A protein surface crowded with acidic side chains poses a chemical problem: a binder that covers those carboxylates displaces their water and must offer something in return. The site on this target, a DUF4259 domain-containing protein from Pseudomonadota, was such a surface, with aspartates and glutamates scattered among leucines and aromatic rings. Every structure and every effect on binding described here was computed, not measured in an experiment.

The target sequence was: MGAWSEENFGNDDAGDWIYELERSKGTDTLLLPIKTIILNDEYLESPDCSEALAAAEVVAAGLTGDSSSIPKEALDWLNKKPGLFGKKPQIETEHGSMARQCVQKIIDNSELKELWAETEDFAKWLSIQRNLIEKLSSVK

The starting binder, a nanobody, was: QVQLVESGGGLVQAEGSLRLSCLVSGDIPPFYRLGWYRQAPGKQREFVARISSDGSTEYADSVRGRFTISKDNSKKTLYLQMGSLQPEDTAVYYCRLSNPNSYWGQGTQVTVSS

The predicted pose of the binder on its target:
Amino acid sequence: MGAWSEENFGNDDAGDWIYELERSKGTDTLLLPIKTIILNDEYLESPDCSEALAAAEVVAAGLTGDSSSIPKEALDWLNKKPGLFGKKPQIETEHGSMARQCVQKIIDNSELKELWAETEDFAKWLSIQRNLIEKLSSVK
Amino acid sequence: QVQLVESGGGLVQAEGSLRLSCLVSGDIPPFYRLGWYRQAPGKQREFVARISSDGSTEYADSVRGRFTISKDNSKKTLYLQMGSLQPEDTAVYYCRLSNPNSYWGQGTQVTVSS
Repeated sequence: MGAWSEENFGNDDAGDWIYELERSKGTDTLLLPIKTIILNDEYLESPDCSEALAAAEVVAAGLTGDSSSIPKEALDWLNKKPGLFGKKPQIETEHGSMARQCVQKIIDNSELKELWAETEDFAKWLSIQRNLIEKLSSVK
Repeated sequence: QVQLVESGGGLVQAEGSLRLSCLVSGDIPPFYRLGWYRQAPGKQREFVARISSDGSTEYADSVRGRFTISKDNSKKTLYLQMGSLQPEDTAVYYCRLSNPNSYWGQGTQVTVSS
């Protein structure tokens, strides 16, 4: 495995999840990690958090048009042309509200936050998540 | 880079016991968590147990009291002692190391027959 980073696609859980997204139609695969976090009233496990933060970045890119924080595979998925009878993924303002709630929940209390808090890079990781929340908040 | 190799799975009768092992190799960071997850066919992967580098442990409610997680630092090996096994424990069991990133083993099959 190569490098990993504070960025939301800089980990293997996000990488594994993007593979599933590439193969998907509609928004169900995009939204599942976000809904998993929102609906979980127990402990937020770090693999779920990593997938959800990756999904939130894709939502933000879809709403804002700023693809600088997502890999090519996710950008291609966002720009996927409809097949003969298929539909293009549609990212709505409500998805942005869900993603924002999800990111806030993860930074408030989660296994992923706990793991990053033990590193010298916690402030960097936190600033990335707060920037993501800001992007998601700027779309109405 | 971290590698994880599970062993010890197999077929066992209900109420029986199995011990899973996970050999951890590579550049292990000073702060980490090691754990076991499982996935039955058609189900989402679920948390089973974890142990942190400081020795603290956590268990899913469904296995608490029946399973024990432990590690042997000198052998770089994580263990899961599974007792009172039931058919619903049938799954592929995965070893995981987390240190903001995740490293997963390939899994070992546990099958519990009634």

Residues were numbered sequentially along each chain, not by an antibody scheme. Each round mutated the template, meaning the best design so far, beginning with the starting nanobody.

Round 1 changed the binder's arginine 50 to lysine in CDR2. The arginine had rested against the target's Tyr43 and formed salt bridges with Glu45 and Glu111. Predicted affinity fell sharply, and no reliable binding pose emerged. Lysine preserved the charge, so the position probably depended on arginine's longer reach and broad guanidinium group, which can span neighbouring carboxylates.

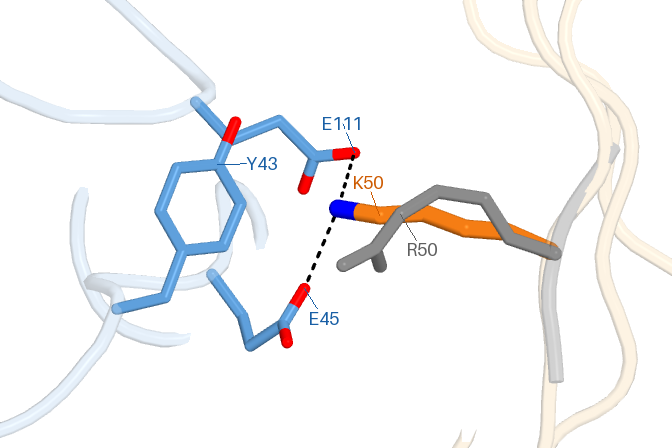
Arginine 50 to lysine, with the old side chain in gray, the new one in orange, and target Tyr43, Glu45 and Glu111 in blue. In every panel, a dashed line is a polar contact in that particular model; the text counts only contacts that most of the models share.

Round 2 combined arginine 33 to leucine in CDR1 with arginine 50 to tryptophan. Like Arg50, the binder's Arg33 had engaged target Tyr43 and Glu111, through a hydrogen bond and a salt bridge respectively; it had also paired with Glu114 and leaned on Leu115. The variant ranked far lower and could not be placed with confidence. Removing both positive charges from an acidic patch was a plausible cause, though their effects could not be separated.

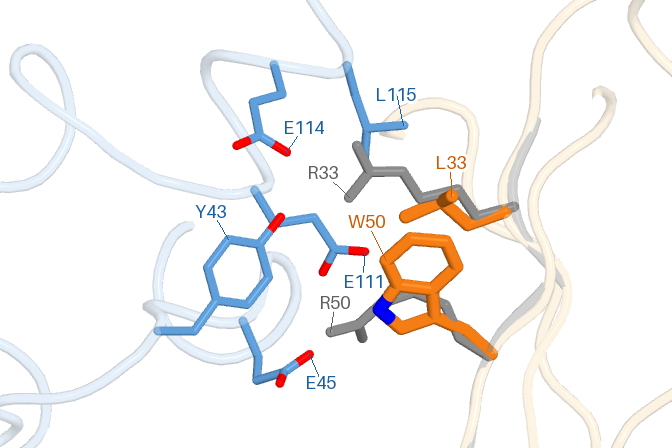
Arginine 33 to leucine and arginine 50 to tryptophan, overlaid on the earlier pose near target Tyr43, Glu45, Glu111 and Glu114.

Round 3 took serine 98 to threonine in CDR3, where the serine had only grazed the target's Ser46, Glu111 and Leu115. The modelled interaction became much weaker, leaving no dependable pose. Such faint contacts did not explain the loss, although there may have been little room for an added methyl group.

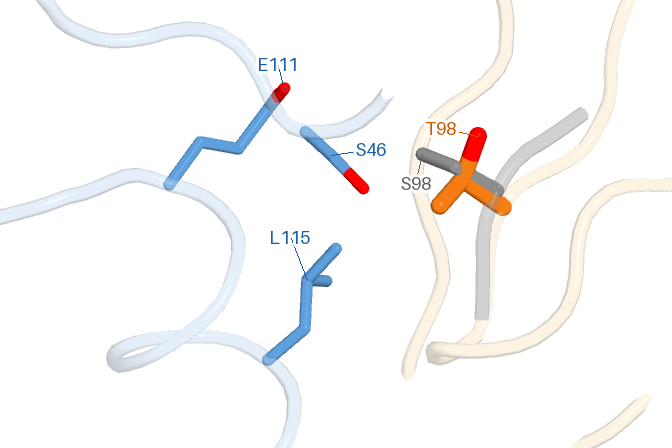
Serine 98 to threonine, beside target Ser46, Glu111 and Leu115.

Round 4 changed arginine 33 to phenylalanine, replacing the partner of target Tyr43, Glu111, Glu114 and Leu115. This was predicted to impair binding severely, and the new contacts were uncertain. A phenyl ring can cover a leucine, but it probably left the glutamates without the polar partner they had lost.

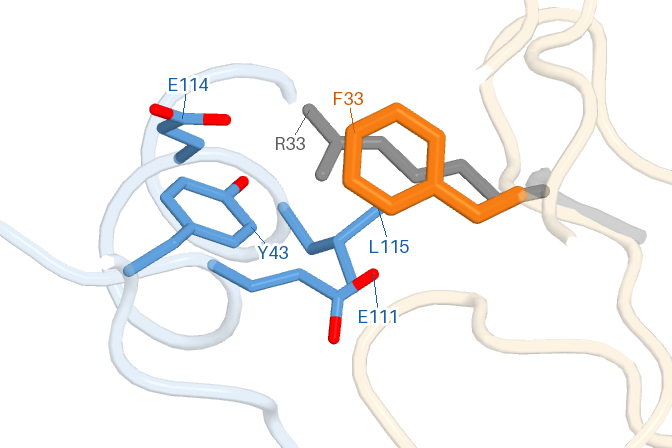
Arginine 33 to phenylalanine, among target Tyr43, Glu111, Glu114 and Leu115.

Round 5 paired serine 98 to tyrosine with serine 102 to asparagine, both in CDR3. The binder's Ser98 had brushed target Ser46, Glu111 and Leu115, while its Ser102 had hydrogen-bonded to target Asp13. The predicted effect was strongly negative, with no trustworthy arrangement of the complex. Crowding at position 98 would have fitted round 3, but neither mutation was tested alone.

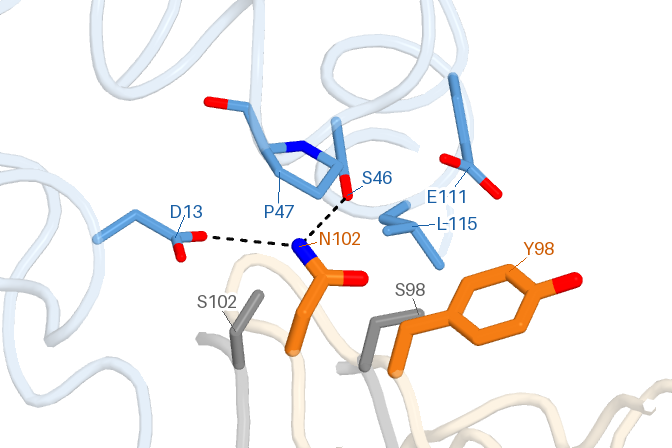
Serine 98 to tyrosine and serine 102 to asparagine, with target Asp13, Ser46, Pro47, Glu111 and Leu115.

Round 6 changed tyrosine 103 to alanine, at a CDR3 position in light contact with the target's Trp4 and Asp12. The design ranked lower, and its pose was uncertain. The ring may have supported the shape of the loop, since its direct contacts hardly accounted for the result.

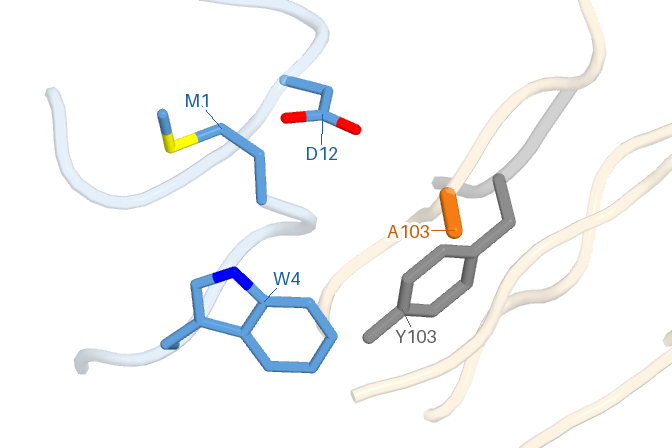
Tyrosine 103 to alanine, near target Met1, Trp4 and Asp12.

Round 7 altered CDR1, taking phenylalanine 31 to glycine and arginine 33 to lysine. The phenylalanine had lain against target Leu115 and Glu118, and the arginine had bridged Glu111 and Glu114. Predicted affinity dropped steeply, and no convincing pose remained. Lost ring packing, a more flexible backbone and a shorter cation could each have contributed.

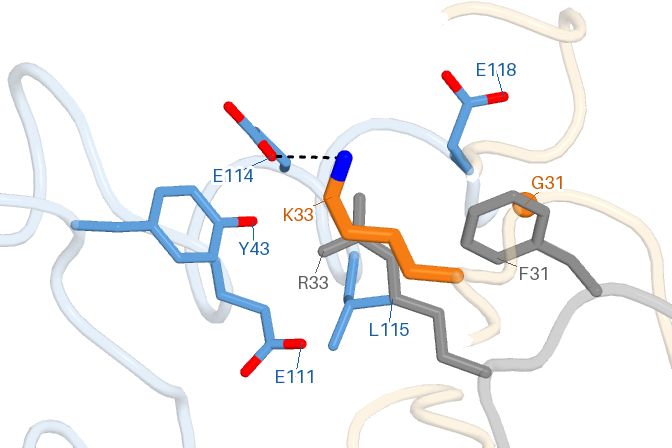
Phenylalanine 31 to glycine and arginine 33 to lysine, facing target Tyr43, Glu111, Glu114, Leu115 and Glu118.

Round 8 joined arginine 50 to leucine with serine 102 to tyrosine. The arginine had paired with target Glu45 and Glu111, and the serine with Asp13. This variant ranked far below the template and lacked a well-defined pose. Leucine cannot form salt bridges, which offered one explanation; the bulk of tyrosine offered another.

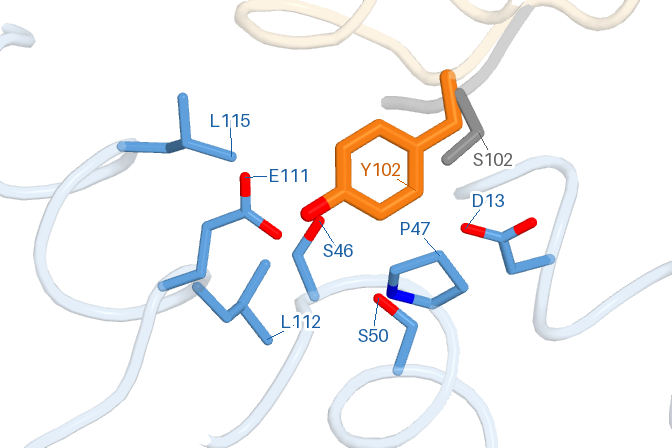
Serine 102 to tyrosine, overlaid on the earlier pose among target residues including Asp13, Ser46, Pro47 and Ser50.

Round 9 introduced proline 100 to glutamate together with tyrosine 103 to alanine. The CDR3 proline had nestled among the target's Trp4, Leu115, Trp116 and Thr119, while the tyrosine had skimmed Trp4 and Asp12. The modelled interaction weakened greatly, and new contacts could not be assigned. The alanine had already been unfavorable alone, and a negative charge in a largely nonpolar patch on an acidic protein probably added to the cost.

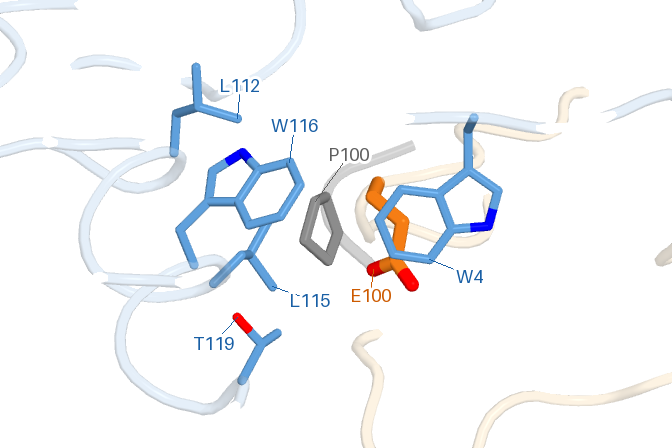
Proline 100 to glutamate, overlaid on the earlier pose beside target Trp4, Leu112, Leu115, Trp116 and Thr119.

Round 10 changed arginine 96 to glycine and tyrosine 103 to histidine. From CDR3, the arginine had formed a salt bridge with target Glu111, hydrogen-bonded to Ser46 and touched Pro47; the tyrosine had lain close to Trp4 and Asp12. Binding was predicted to suffer badly, with no credible pose. Losing another partner for the acidic patch was a likely reason, though the histidine could have shared the blame.

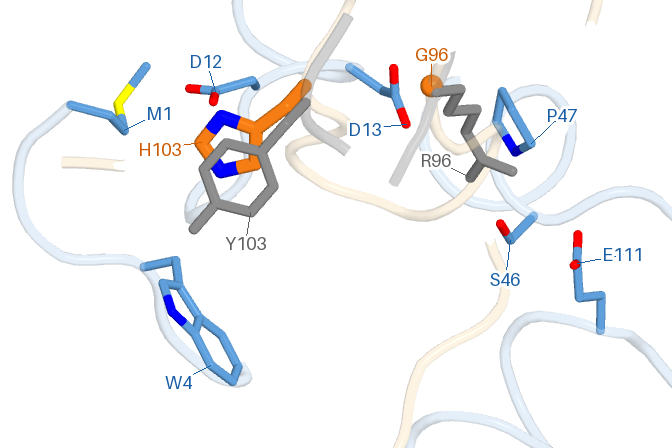
Arginine 96 to glycine and tyrosine 103 to histidine, overlaid on the earlier pose near target Trp4, Asp12, Ser46, Pro47 and Glu111.

Round 11 combined proline 100 to valine with serine 102 to tyrosine, replacing the ring beside target Trp4 and Trp116 and the hydroxyl bonded to Asp13. The design ranked much lower, and its placement was unresolved. Valine was still nonpolar, so perhaps the loop needed proline's rigidity, or the tyrosine did not fit. The starting nanobody remained the template.

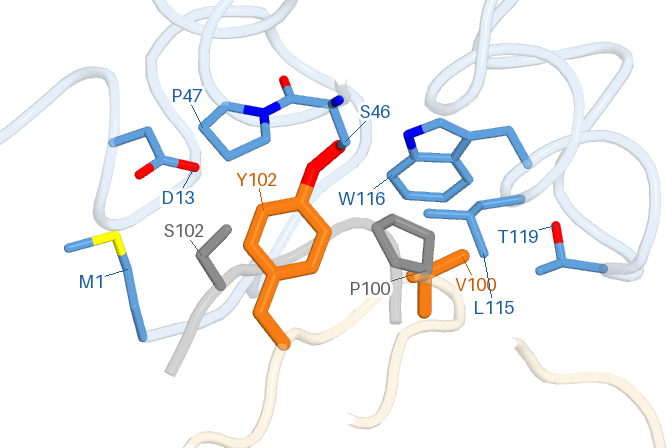
Proline 100 to valine and serine 102 to tyrosine, with target Asp13, Ser46, Pro47, Leu115, Trp116 and Thr119.

Round 12 changed phenylalanine 31 to tyrosine, adding a hydroxyl to the ring that had rested on target Leu115 and Glu118. Predicted affinity rose, and this variant became the template. The new ring made only glancing contact with Glu118, so the contacts did not explain the gain. A more polar ring may simply have suited the acidic surroundings.

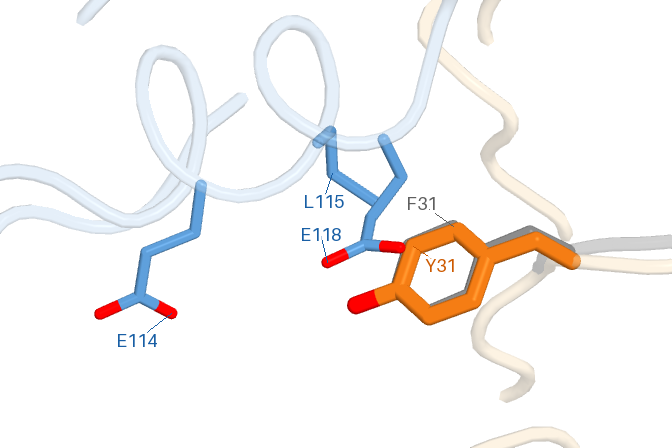
Phenylalanine 31 to tyrosine, beside target Glu114, Leu115 and Glu118.

Round 13 took arginine 33 to lysine and proline 100 to leucine. In this template the arginine had engaged target Tyr43, Glu111, Glu114 and Leu115, and the proline had touched Leu115, Trp116 and Thr119. The predicted effect was large and negative, and the pose was unreliable. As in rounds 7 and 11, preserving charge or nonpolar character did not suffice, which suggested that shape mattered at one or both positions.

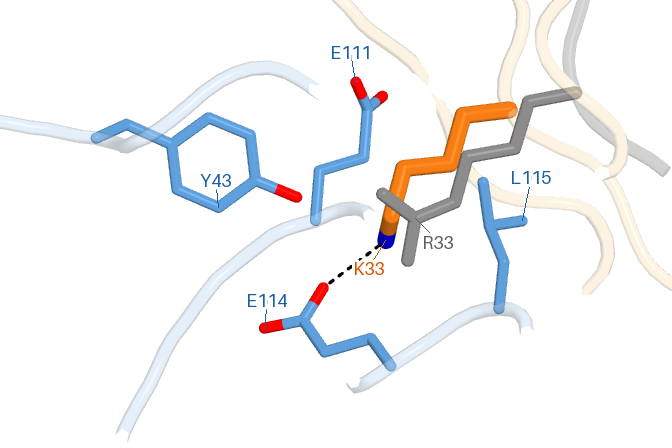
Arginine 33 to lysine, near target Tyr43, Glu111, Glu114 and Leu115.

Round 14 paired asparagine 99 to threonine with serine 102 to asparagine in CDR3. The binder's Asn99 had made no lasting contact, while its Ser102 had bonded to target Asp13. The modelled interaction grew stronger, and both mutations were carried forward. The new threonine lightly touched target Trp4 and Leu115, and the new asparagine hydrogen-bonded to Asp13 and Ser46 while resting on Pro47.

Nearby, binder Asn101 gained packing and a hydrogen bond with target Asp12, and binder Tyr103 gained a hydrogen bond to target Trp4. The framework's Tyr37 and Phe47 lost their packing against target Pro47 and Glu45, respectively. The longer amide at position 102 may have extended the polar network, or the threonine may have reseated the loop. The result also pointed to the tyrosine at position 98 as the likelier problem in round 5.

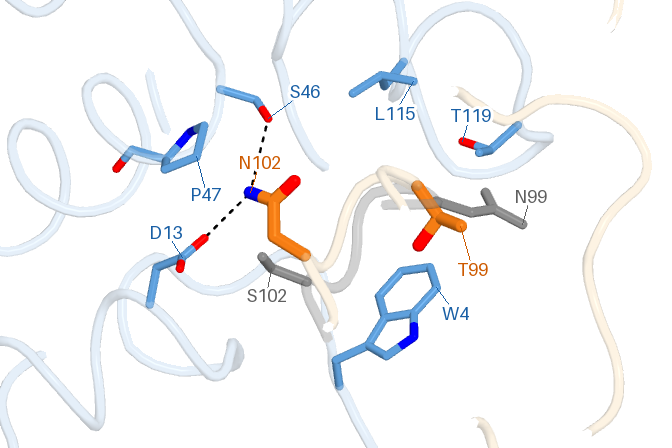
Asparagine 99 to threonine and serine 102 to asparagine, with target Trp4, Asp13, Ser46, Pro47 and Leu115.

Round 15 changed proline 30 to serine, at a CDR1 position with no persistent target contact. Predicted affinity was essentially unchanged, and the template kept its proline. The serine did not engage the target either, which probably explained why the exchange mattered so little.

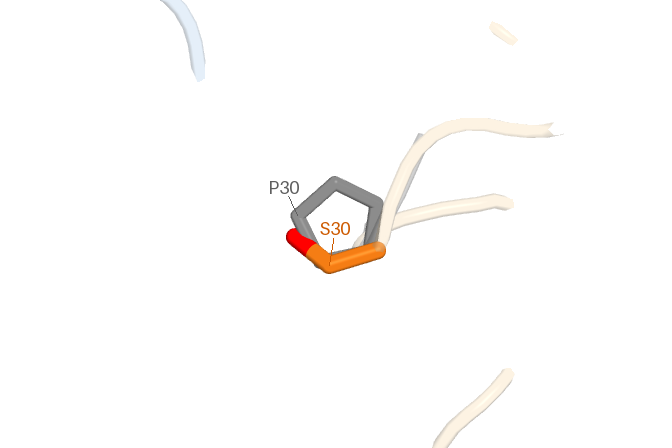
Proline 30 to serine, with no target residue close enough to be drawn.

Round 16 combined arginine 33 to phenylalanine with asparagine 102 to serine. The arginine had bonded to target Tyr43, Glu111 and Glu114, and the asparagine had contacted Asp13, Ser46 and Pro47. The variant ranked lower and was set aside. Its phenylalanine lay against target Glu111 and Leu115, while the serine kept only the bond to Asp13.

Binder Ser98 gained a hydrogen bond to target Glu111, but binder Arg50 lost its salt bridge to that glutamate. The binder's Pro100 also stopped packing on target Thr119, and its Tyr103 lost the bond to target Trp4. A ring could apparently fit at position 33, but its packing probably did not repay the polar contacts lost across both mutations.

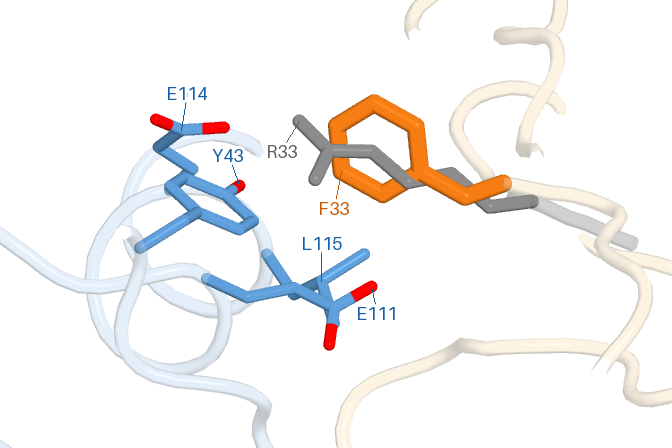
Arginine 33 to phenylalanine, beside target Tyr43, Glu111, Glu114 and Leu115.

Round 17 changed arginine 33 to tyrosine and serine 52 to lysine. The arginine had hydrogen-bonded to target Tyr43 and paired with Glu111 and Glu114, whereas the CDR2 serine had made no regular contact. The pair was predicted to improve binding and entered the template. The tyrosine packed against target Glu111 and Leu115 and, unlike phenylalanine, hydrogen-bonded to Glu114. The lysine supplied a hydrogen bond to target Tyr43 and a salt bridge to Glu114. Together they appeared to divide the arginine's former work, though neither could be credited alone.

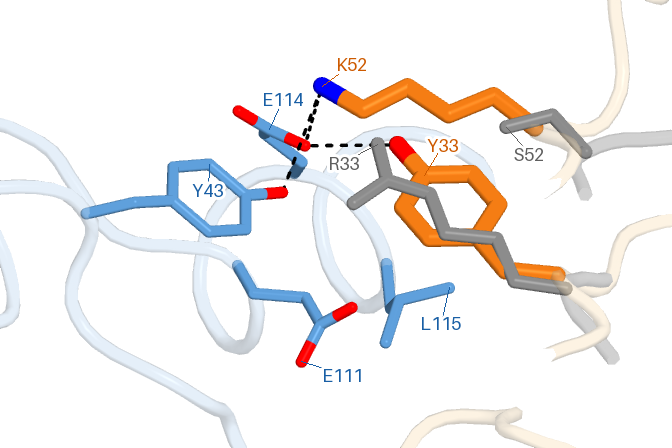
Arginine 33 to tyrosine and serine 52 to lysine, facing target Tyr43, Glu111, Glu114 and Leu115.

That design was the best overall, ranking far higher than the start with a confidently predicted interface. It carried phenylalanine 31 to tyrosine, arginine 33 to tyrosine, serine 52 to lysine, asparagine 99 to threonine and serine 102 to asparagine.

Its sequence was: QVQLVESGGGLVQAEGSLRLSCLVSGDIPPYYYLGWYRQAPGKQREFVARIKSDGSTEYADSVRGRFTISKDNSKKTLYLQMGSLQPEDTAVYYCRLSTPNNYWGQGTQVTVSS

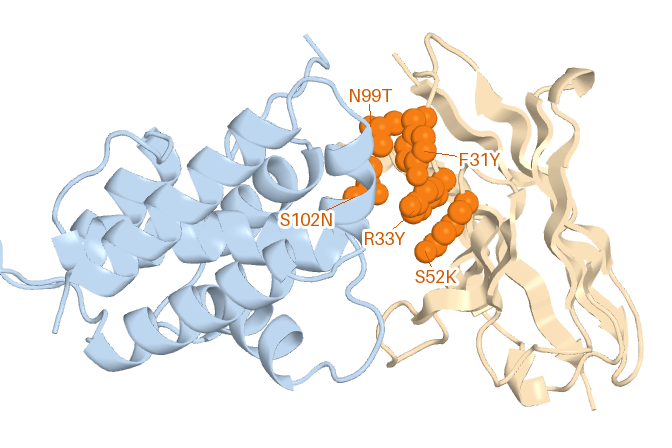
The whole final complex, with the target in pale blue, the binder in pale orange and the side chains that differ from the start as orange spheres.

The predictions favored a binder that met the target's glutamates with well-placed cations: arginines at binder positions 50 and 96 for target Glu45 and Glu111, and lysine at 52, alongside tyrosine at 33, for target Glu114. They also favored tyrosine at 31, which in the final model lay on target Leu115 and Glu118, and proline at 100 against the target's tryptophans. Asparagines at 101 and 102 supplied hydrogen bonds to target Asp12 and Asp13, in a loop that also held threonine at 99 and tyrosine at 103.

The predictions disfavored replacing binder Arg50, even with lysine, enlarging its Ser98 or stripping the ring from its Tyr103. Every variant lacking binder Arg96 or Pro100, or carrying tyrosine at 102, also ranked far lower, although each included another mutation. At position 33, they favored giving up arginine only when other side chains took over its bonds to the target's Tyr43 and Glu114.